Biochemist: Which surface of the target, bacteriohemerythrin from Methylococcaceae, does this minibinder cover? Here are the sequences.

Target: MRFDWDQKYEIGNELIDKEHQVFVELIRNVAYSIEDDAESDYIVRLLTEVEKYAEFHFLSEENIMISCRYPERERHRQLHLQLSRRLRDHIEAYQRGESEAVAVLEFLMDWFAQHTVREDLRLAEHIGRLNAHGSA

Starting binder: SEDEELYAAVRRQYQQLKALLESGVELTDEVFEAIIETLLSVAILKQMVADAPPDLVRRANSLFADAFKLFRPYLARKRREKRRRRRRRGGGR

Folding the sequences together gives this model.
């Protein structure tokens, strides 16, 4: 399944796509707060919200991977850990004044794209192959 | 190729929005949403073509960098522009 630009970054799995829609909304909130010249403490709260939602989303995906016996589950989980560390590092650098809010937003968009394209699409394709094979 | 078609589509989306912004359009919520969606599109493109031949990878990376460079002032726009819009809409707050 290809990423569908017209359907808000859908990869073809209903639950994962709903959770990605929430991610996009949280990224929008960060972008709006930057445009509004919000206080840095508030921007940090929104970034923390993204971090906590990512932890939920990763656990949700890992539960799906367990239920479908996804062969690459451990590799995917390790990539989740790496993404979580990178996000935390960027939030902390922003808090220390070592990066601008726009740079953190750029990181967030690239980070979301990496997760969606390189990881979640593979999971959705695996699930789709299982459904097609079992239905035939 | 399918990757070249994806690049062309995202580049067209970027160029259309760039031309709109350079025309002096008001930064409405709809325009700002289009900026966010275009930035996400170039980020997705970059990842989608990461294993393509090097020339396409370079073009996708450049489009990503160009998009953020162009849109950065709009992402950090001051409240003055939003206050002007509110005044023109009426006296309520």
């Amino acid at each position: 399944m290809r990423f569908d630009w017209d359907q808000k970054y859908e990869i073809g799995n209903e639950l994962i796509d709903k959770e990605h829609q929430v991610f996009v909304e949280l990224i929008r909130n960060v972008a709006y707060s930057i445009e509004d010249d919000a206080e840095s403490d508030y921007i940090v709260r929104l970034l923390t919200e993204v971090e906590k939602y990512a932890e939920f989303h990763f656990l949700s995906e890992e539960n799906i991977m367990i239920s479908c016996r996804y062969p690459e589950r451990e590799r995917h989980r390790q990539l989740h850990l790496q993404l979580s560390r990178r996000l935390r590092d960027h939030i902390e650098a922003y808090q220390r004044g070592e990066s601008e809010a726009v740079a953190v937003l750029e990181f967030l968009m690239d980070w979301f794209a990496q997760h969606t394209v390189r990881e979640d699409l593979r999971l959705a394709e695996h699930i789709g192959r299982l459904n097609a094979h079992g239905s035939a | 190729s399918e990757d070249e078609e994806l690049y062309a589509a995202v580049r067209r989306q970027y160029q259309q929005l760039k031309a709109l912004l350079e025309s002096g359009v008001e930064l409405t919520d709809e325009v700002f949403e289009a900026i966010i969606e275009t930035l996400l599109s170039v980020a997705i493109l970059k990842q989608m073509v990461a294993d393509a031949p090097p020339d396409l990878v370079r073009r996708a990376n450049s489009l990503f960098a160009d998009a953020f460079k162009l849109f950065r002032p709009y992402l950090a726009r001051k409240r003055r522009e939003k206050r002007r819009r509110r005044r023109r809409r009426g006296g309520g707050r």

Structural biologist: A mostly helical face, plus a loop near the N-terminus. All structures and binding effects here are computed, and none is measured. The binder's second helix lays I36, L39, L40, A43 and I44 across a nonpolar strip that includes target A31, M109, Y9 and A113. Around it, binder E33, E37 and K46 form salt bridges with target R28, K8 and D110, respectively. The first helix touches target W5, while the third covers target V102, E106 and E35.

Biochemist: Call the best design so far the template. What does A43→G + F68→K do to it?

Structural biologist: This variant is predicted to diminish binding sharply. Binder A43 and F68 both rest on target M109, and F68 also meets E106. Glycine only grazes target A113, lysine finds no stable partner, and the binder shifts. Uncovering the methionine is a plausible cost, and glycine may also loosen the helix.

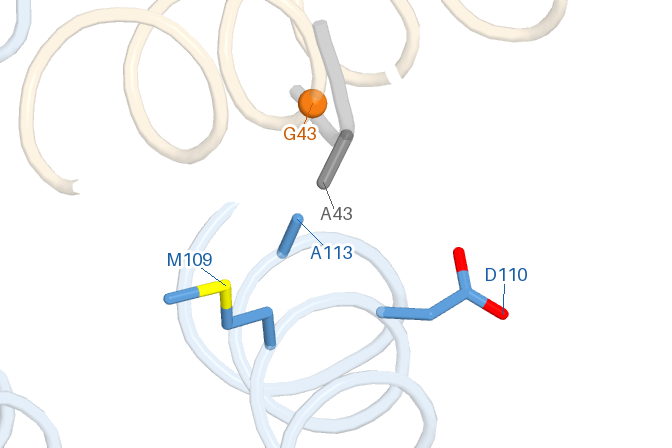
A43→G beside target M109, D110 and A113, with the old side chain gray, the new one orange and target residues blue. Each close-up shows one of several predicted models, with close polar atoms joined by dashes; the discussion ignores those that don't recur across predictions.

Biochemist: What about E37→F + R77→K?

Structural biologist: Predicted binding diminishes. At binder position 37, a salt bridge to target K8 gives way to a ring against target F3, D4 and W5, while binder I44 loses F3. Position 77 has no lasting contact either way, so the new packing seems a poor trade.

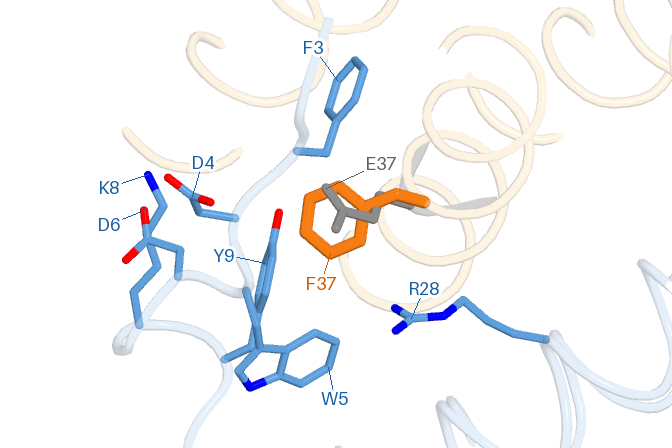
E37→F with target F3, D4, W5 and K8.

Biochemist: And E33→I + R79→H?

Structural biologist: Binding is expected to diminish greatly. Binder H79 reaches target I34 through D37 and makes backbone hydrogen bonds, where arginine meets only D36. But I33 merely leans on target Y32, giving up glutamate's hydrogen bond to it and the salt bridge to R28. Those polar losses may outweigh the added contacts.

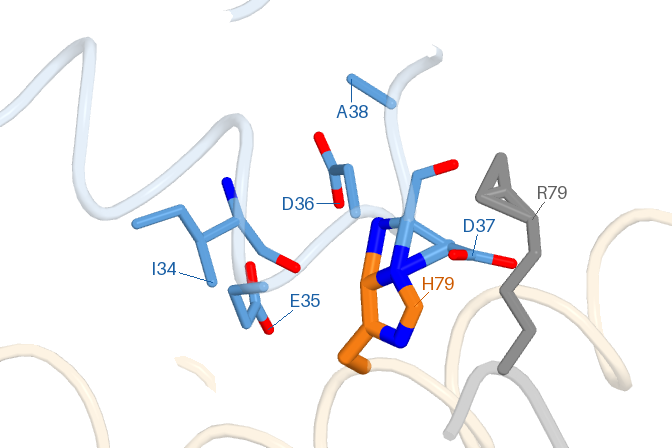
R79→H near target I34, E35, D36 and D37, with the old binder superimposed on the new pose.

Biochemist: How does L45→P + K78→Q fare?

Structural biologist: It is predicted to diminish binding severely, and the variant cannot be placed reliably on the target. In the template, L45 has no persistent target contact and K78 only brushes target E35. Proline lacks the backbone hydrogen-bond donor a helix needs, so it probably disrupts the second helix.

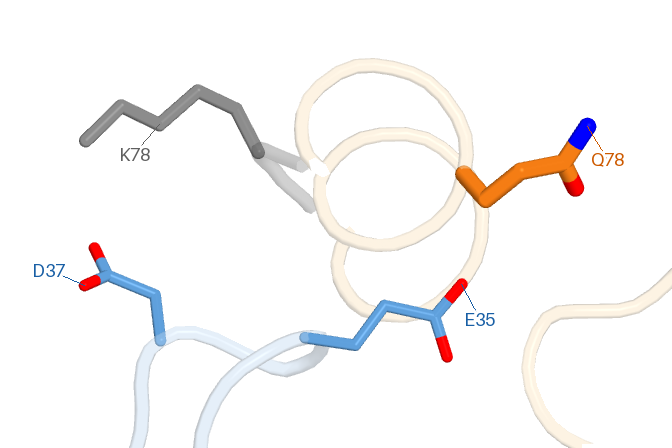
K78→Q near target E35 and D37, with the variant overlaid on the template's pose.

Biochemist: What happens with E33→I + A76→F?

Structural biologist: The prediction is diminished binding. Binder F76 reaches target I34 and V102 from a previously unengaged spot on the third helix, although binder L75 loses V102. Meanwhile I33 hardly reaches target R28 and Y32, again suggesting that extra packing cannot replace glutamate's polar bonds.

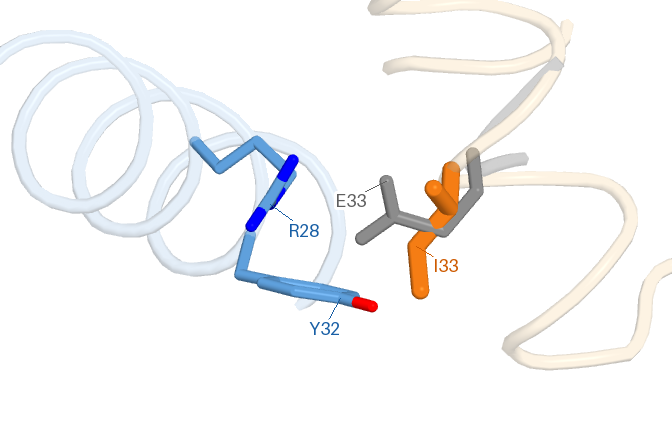
E33→I beside target R28 and Y32.

Biochemist: And E33→K + R72→Y?

Structural biologist: Modelled binding diminishes steeply. Lysine puts a positive charge near target R28 and loses both of glutamate's polar bonds. Binder Y72 still lies against target V102 but cannot form arginine's salt bridge to E106. Either loss could matter.

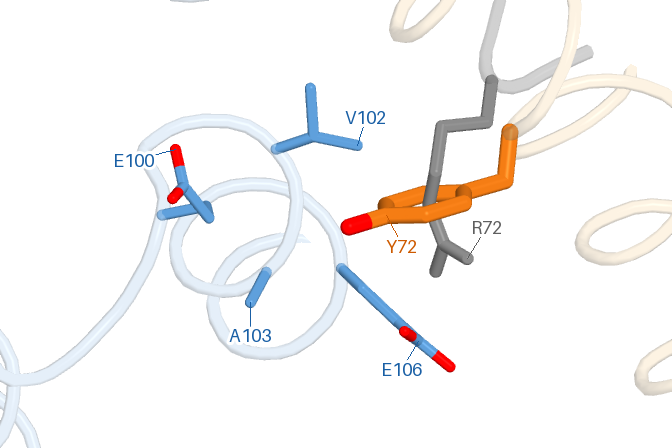
R72→Y with target E100, V102, A103 and E106.

Biochemist: What of E33→K + K46→T?

Structural biologist: This pair is predicted to diminish binding greatly. No dependable pose emerges, so the new contacts are unknown. The template's E33 and K46 pair with target R28 and D110, and removing both may release the second helix at two distant points.

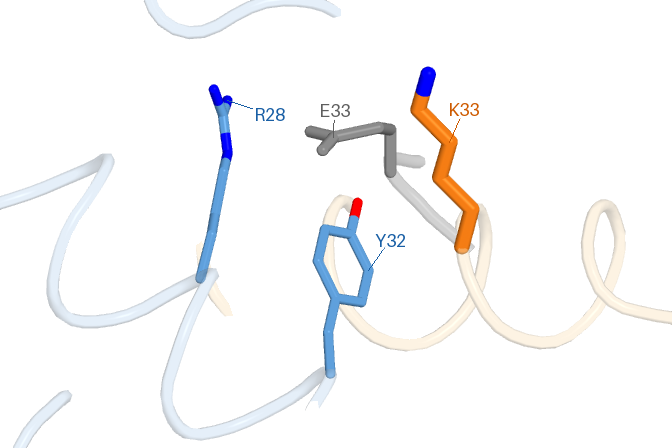
E33→K with target R28 and Y32.

Biochemist: How about L40→V + R77→H?

Structural biologist: Computed binding diminishes by a wide margin. Binder L40 spans target Y9 and M109, whereas valine keeps only M109, and the pose moves. Position 77 remains unengaged, which points toward valine's shorter reach, or its poorer fit to a helix, as the cause.

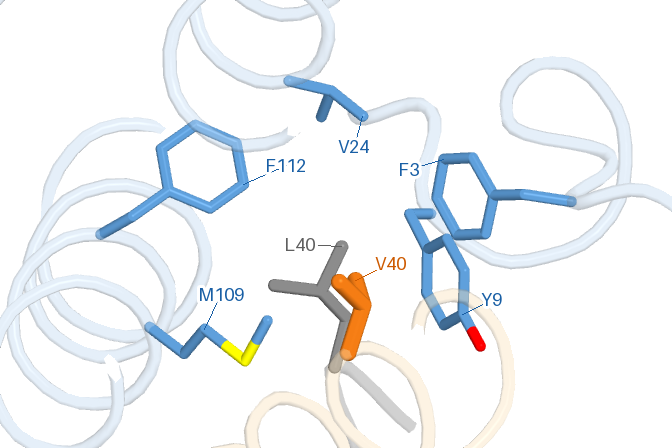
L40→V among target F3, Y9, V24, M109 and F112.

Biochemist: And A43→V + L75→I?

Structural biologist: Together they are predicted to diminish binding. Binder position 43 keeps target M109 and adds D110 and A113, while position 75 keeps target V102 and adds I34 and L105. Binder I44 loses target A113, but the contacts do not readily explain the result.

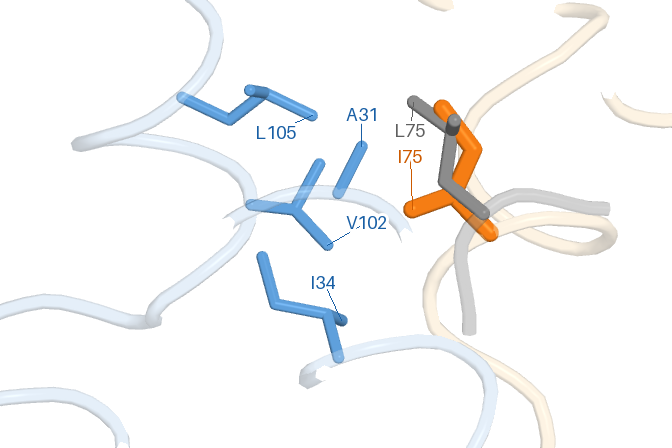
L75→I among target A31, I34, V102 and L105.

Biochemist: What does F68→K + R72→N do?

Structural biologist: It is expected to diminish binding. Binder K68 retains target E106 but loses the ring's contact with M109, and N72 offers E106 a hydrogen bond in place of a salt bridge. Binder A43 also leaves M109, so poorer cover of that methionine may again contribute.

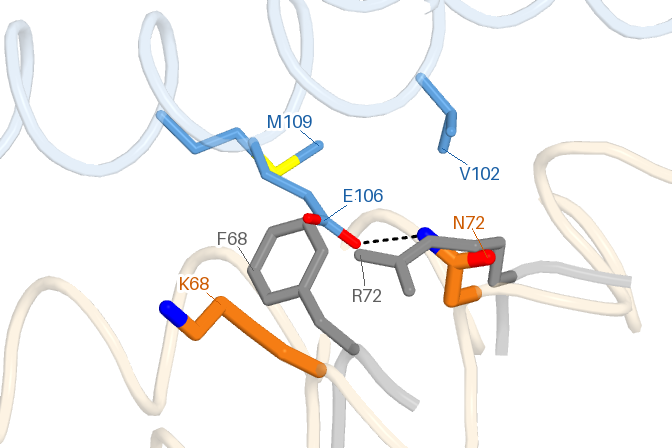
F68→K + R72→N beside target V102, E106 and M109.

Biochemist: And L40→F + Q47→M?

Structural biologist: Binding diminishes in the prediction. Binder F40 keeps target M109 and exchanges Y9 for V24, I27 and F112. M47 preserves glutamine's packing against target A113, Q114, V117 and R118 but loses its hydrogen bond to D110. The two effects cannot be separated here.

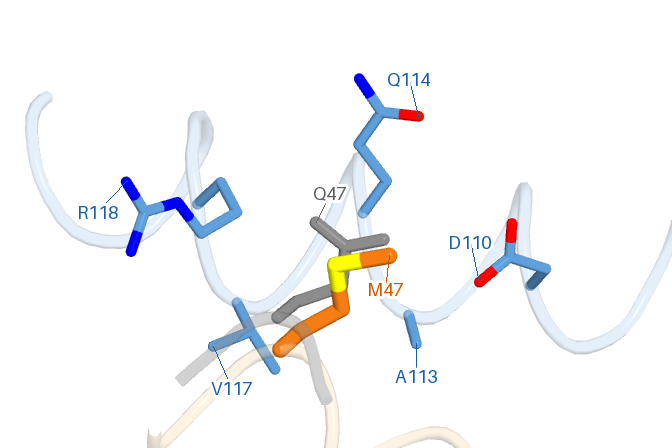
Q47→M with target D110, A113, Q114, V117 and R118.

Biochemist: What about Q47→M + K82→N?

Structural biologist: That too is predicted to diminish binding. Binder M47 lacks the bond to target D110 and here loses R118 as well. The shorter N82 only skims target E35, where lysine rests against it. The starting design remains the template.

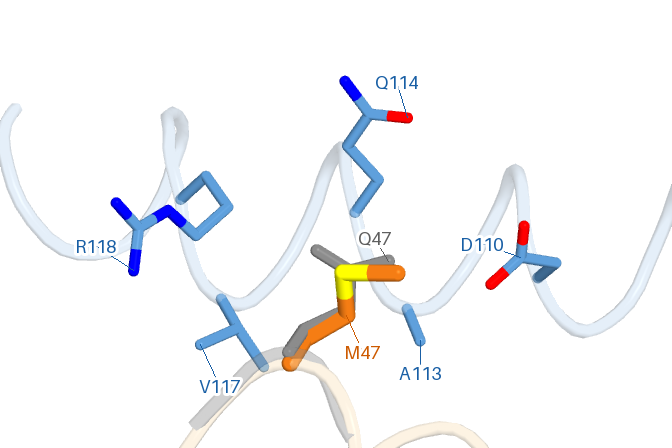
Q47→M near target D110, Q114 and R118.

Biochemist: How does S41→N + F68→W come out?

Structural biologist: It is predicted to boost binding and becomes the template. Binder W68 keeps target E106 and M109 and extends to L105, while N41 lies on target W5 as serine does. Binder K78 gains a salt bridge to target E35, though I44 loses target F3, A113 and V117. The broader ring plausibly suits this nonpolar patch, but neither edit is tested alone.

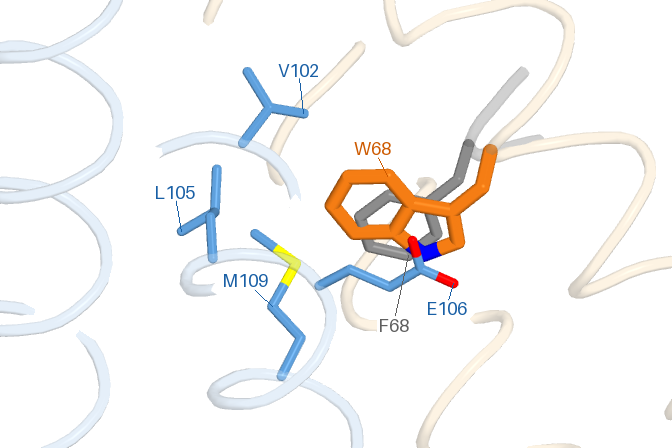
F68→W beside target V102, L105, E106 and M109.

Biochemist: On that template, what does E37→D + Q47→M do?

Structural biologist: Expected binding diminishes. Binder E37 now only grazes target W5, and aspartate finds a salt bridge to target R28. However, M47 gives up target D110, V117 and R118. Every variant with this methionine loses the D110 hydrogen bond, which suggests that bond matters.

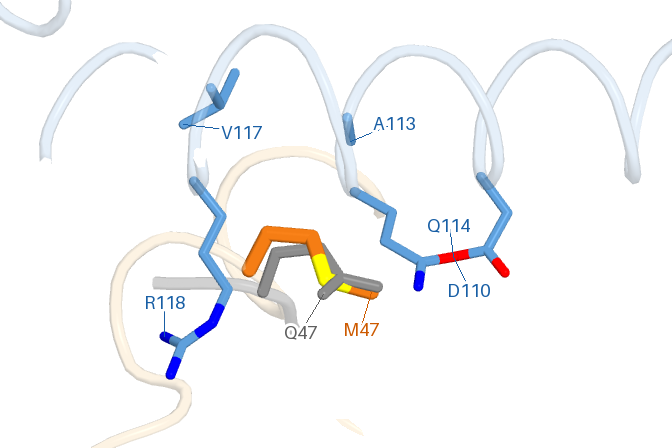
Q47→M alongside target D110, V117 and R118.

Biochemist: And Q47→H + K82→R?

Structural biologist: A boost in binding is predicted, and both edits carry forward. Binder H47 keeps glutamine's packing and its hydrogen bond to target D110, and also presses against that aspartate. Where K82 scarcely reaches target D37, arginine forms a salt bridge with it and hydrogen-bonds to the D36 backbone. Both edits offer donors to acidic regions, so either could help.

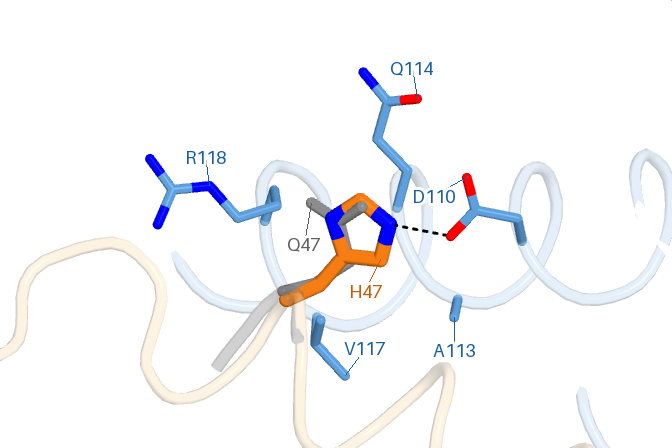
Q47→H with target D110, A113, Q114, V117 and R118.

Biochemist: What comes of I44→F + P73→A?

Structural biologist: The pair is predicted to boost binding and joins the template. Binder I44 touches target K8 and Y9, and phenylalanine adds F112, A113, T116 and V117, apparently filling the space between loop and helix. Position 73 has no stable target contact before or after, but replacing proline may steady the third helix. Consistent with that, binder W68 gains target V102, and F71 gains target V102 and L105.

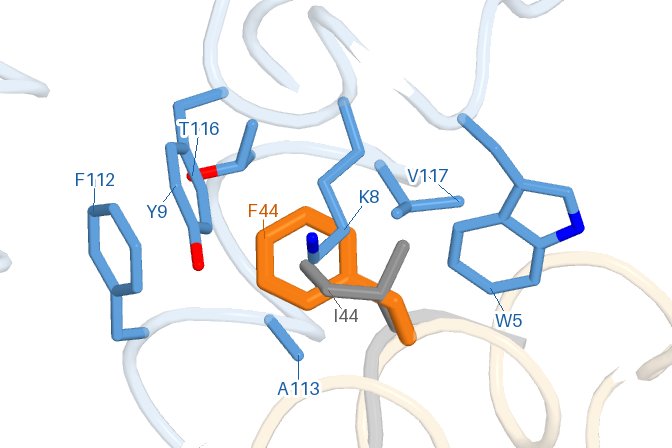
I44→F among target K8, Y9, F112, A113, T116 and V117.

Biochemist: Which design is best overall?

Structural biologist: The one carrying S41→N + I44→F + Q47→H + F68→W + P73→A + K82→R. Together these edits are predicted to boost binding greatly over the start, and the modelled interface is confident.

Final binder: SEDEELYAAVRRQYQQLKALLESGVELTDEVFEAIIETLLNVAFLKHMVADAPPDLVRRANSLFADAWKLFRAYLARKRRERRRRRRRRGGGR

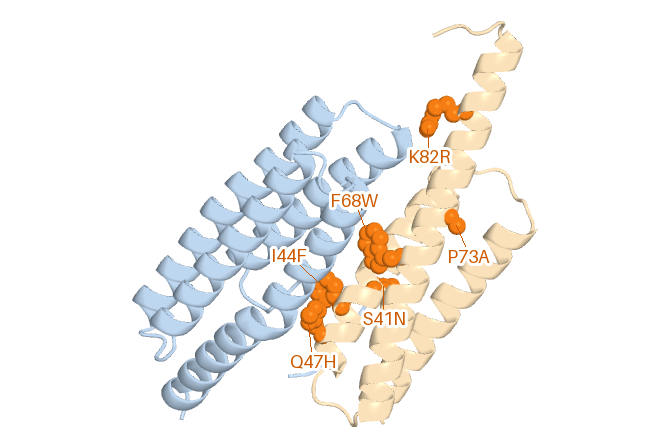
The final complex, with the target pale blue, the binder pale orange and side chains that differ from the start as orange spheres.

Biochemist: So what does this target want from a binder?

Structural biologist: The predictions favor a well-filled nonpolar center with matched polar groups around it, although paired edits leave individual contributions uncertain. In the center, that means aromatic rings at binder position 44, between target Y9 and V117, and at 68, over target L105 and M109, with leucine kept at 40 and alanine at 43.

Around the edge, they favor binder glutamate at 33 for target R28 and Y32, and a hydrogen-bond donor such as histidine at 47 for target D110. Positive side chains at binder 46 and 72 meet target D110 and E106, while those at 78, 79 and 82 face the target's acidic stretch from E35 to D37.

They argue against proline within the contacting helices, smaller side chains at binder 40 or 43, lysine at 68, and giving up a salt bridge or hydrogen bond merely to add nonpolar contact.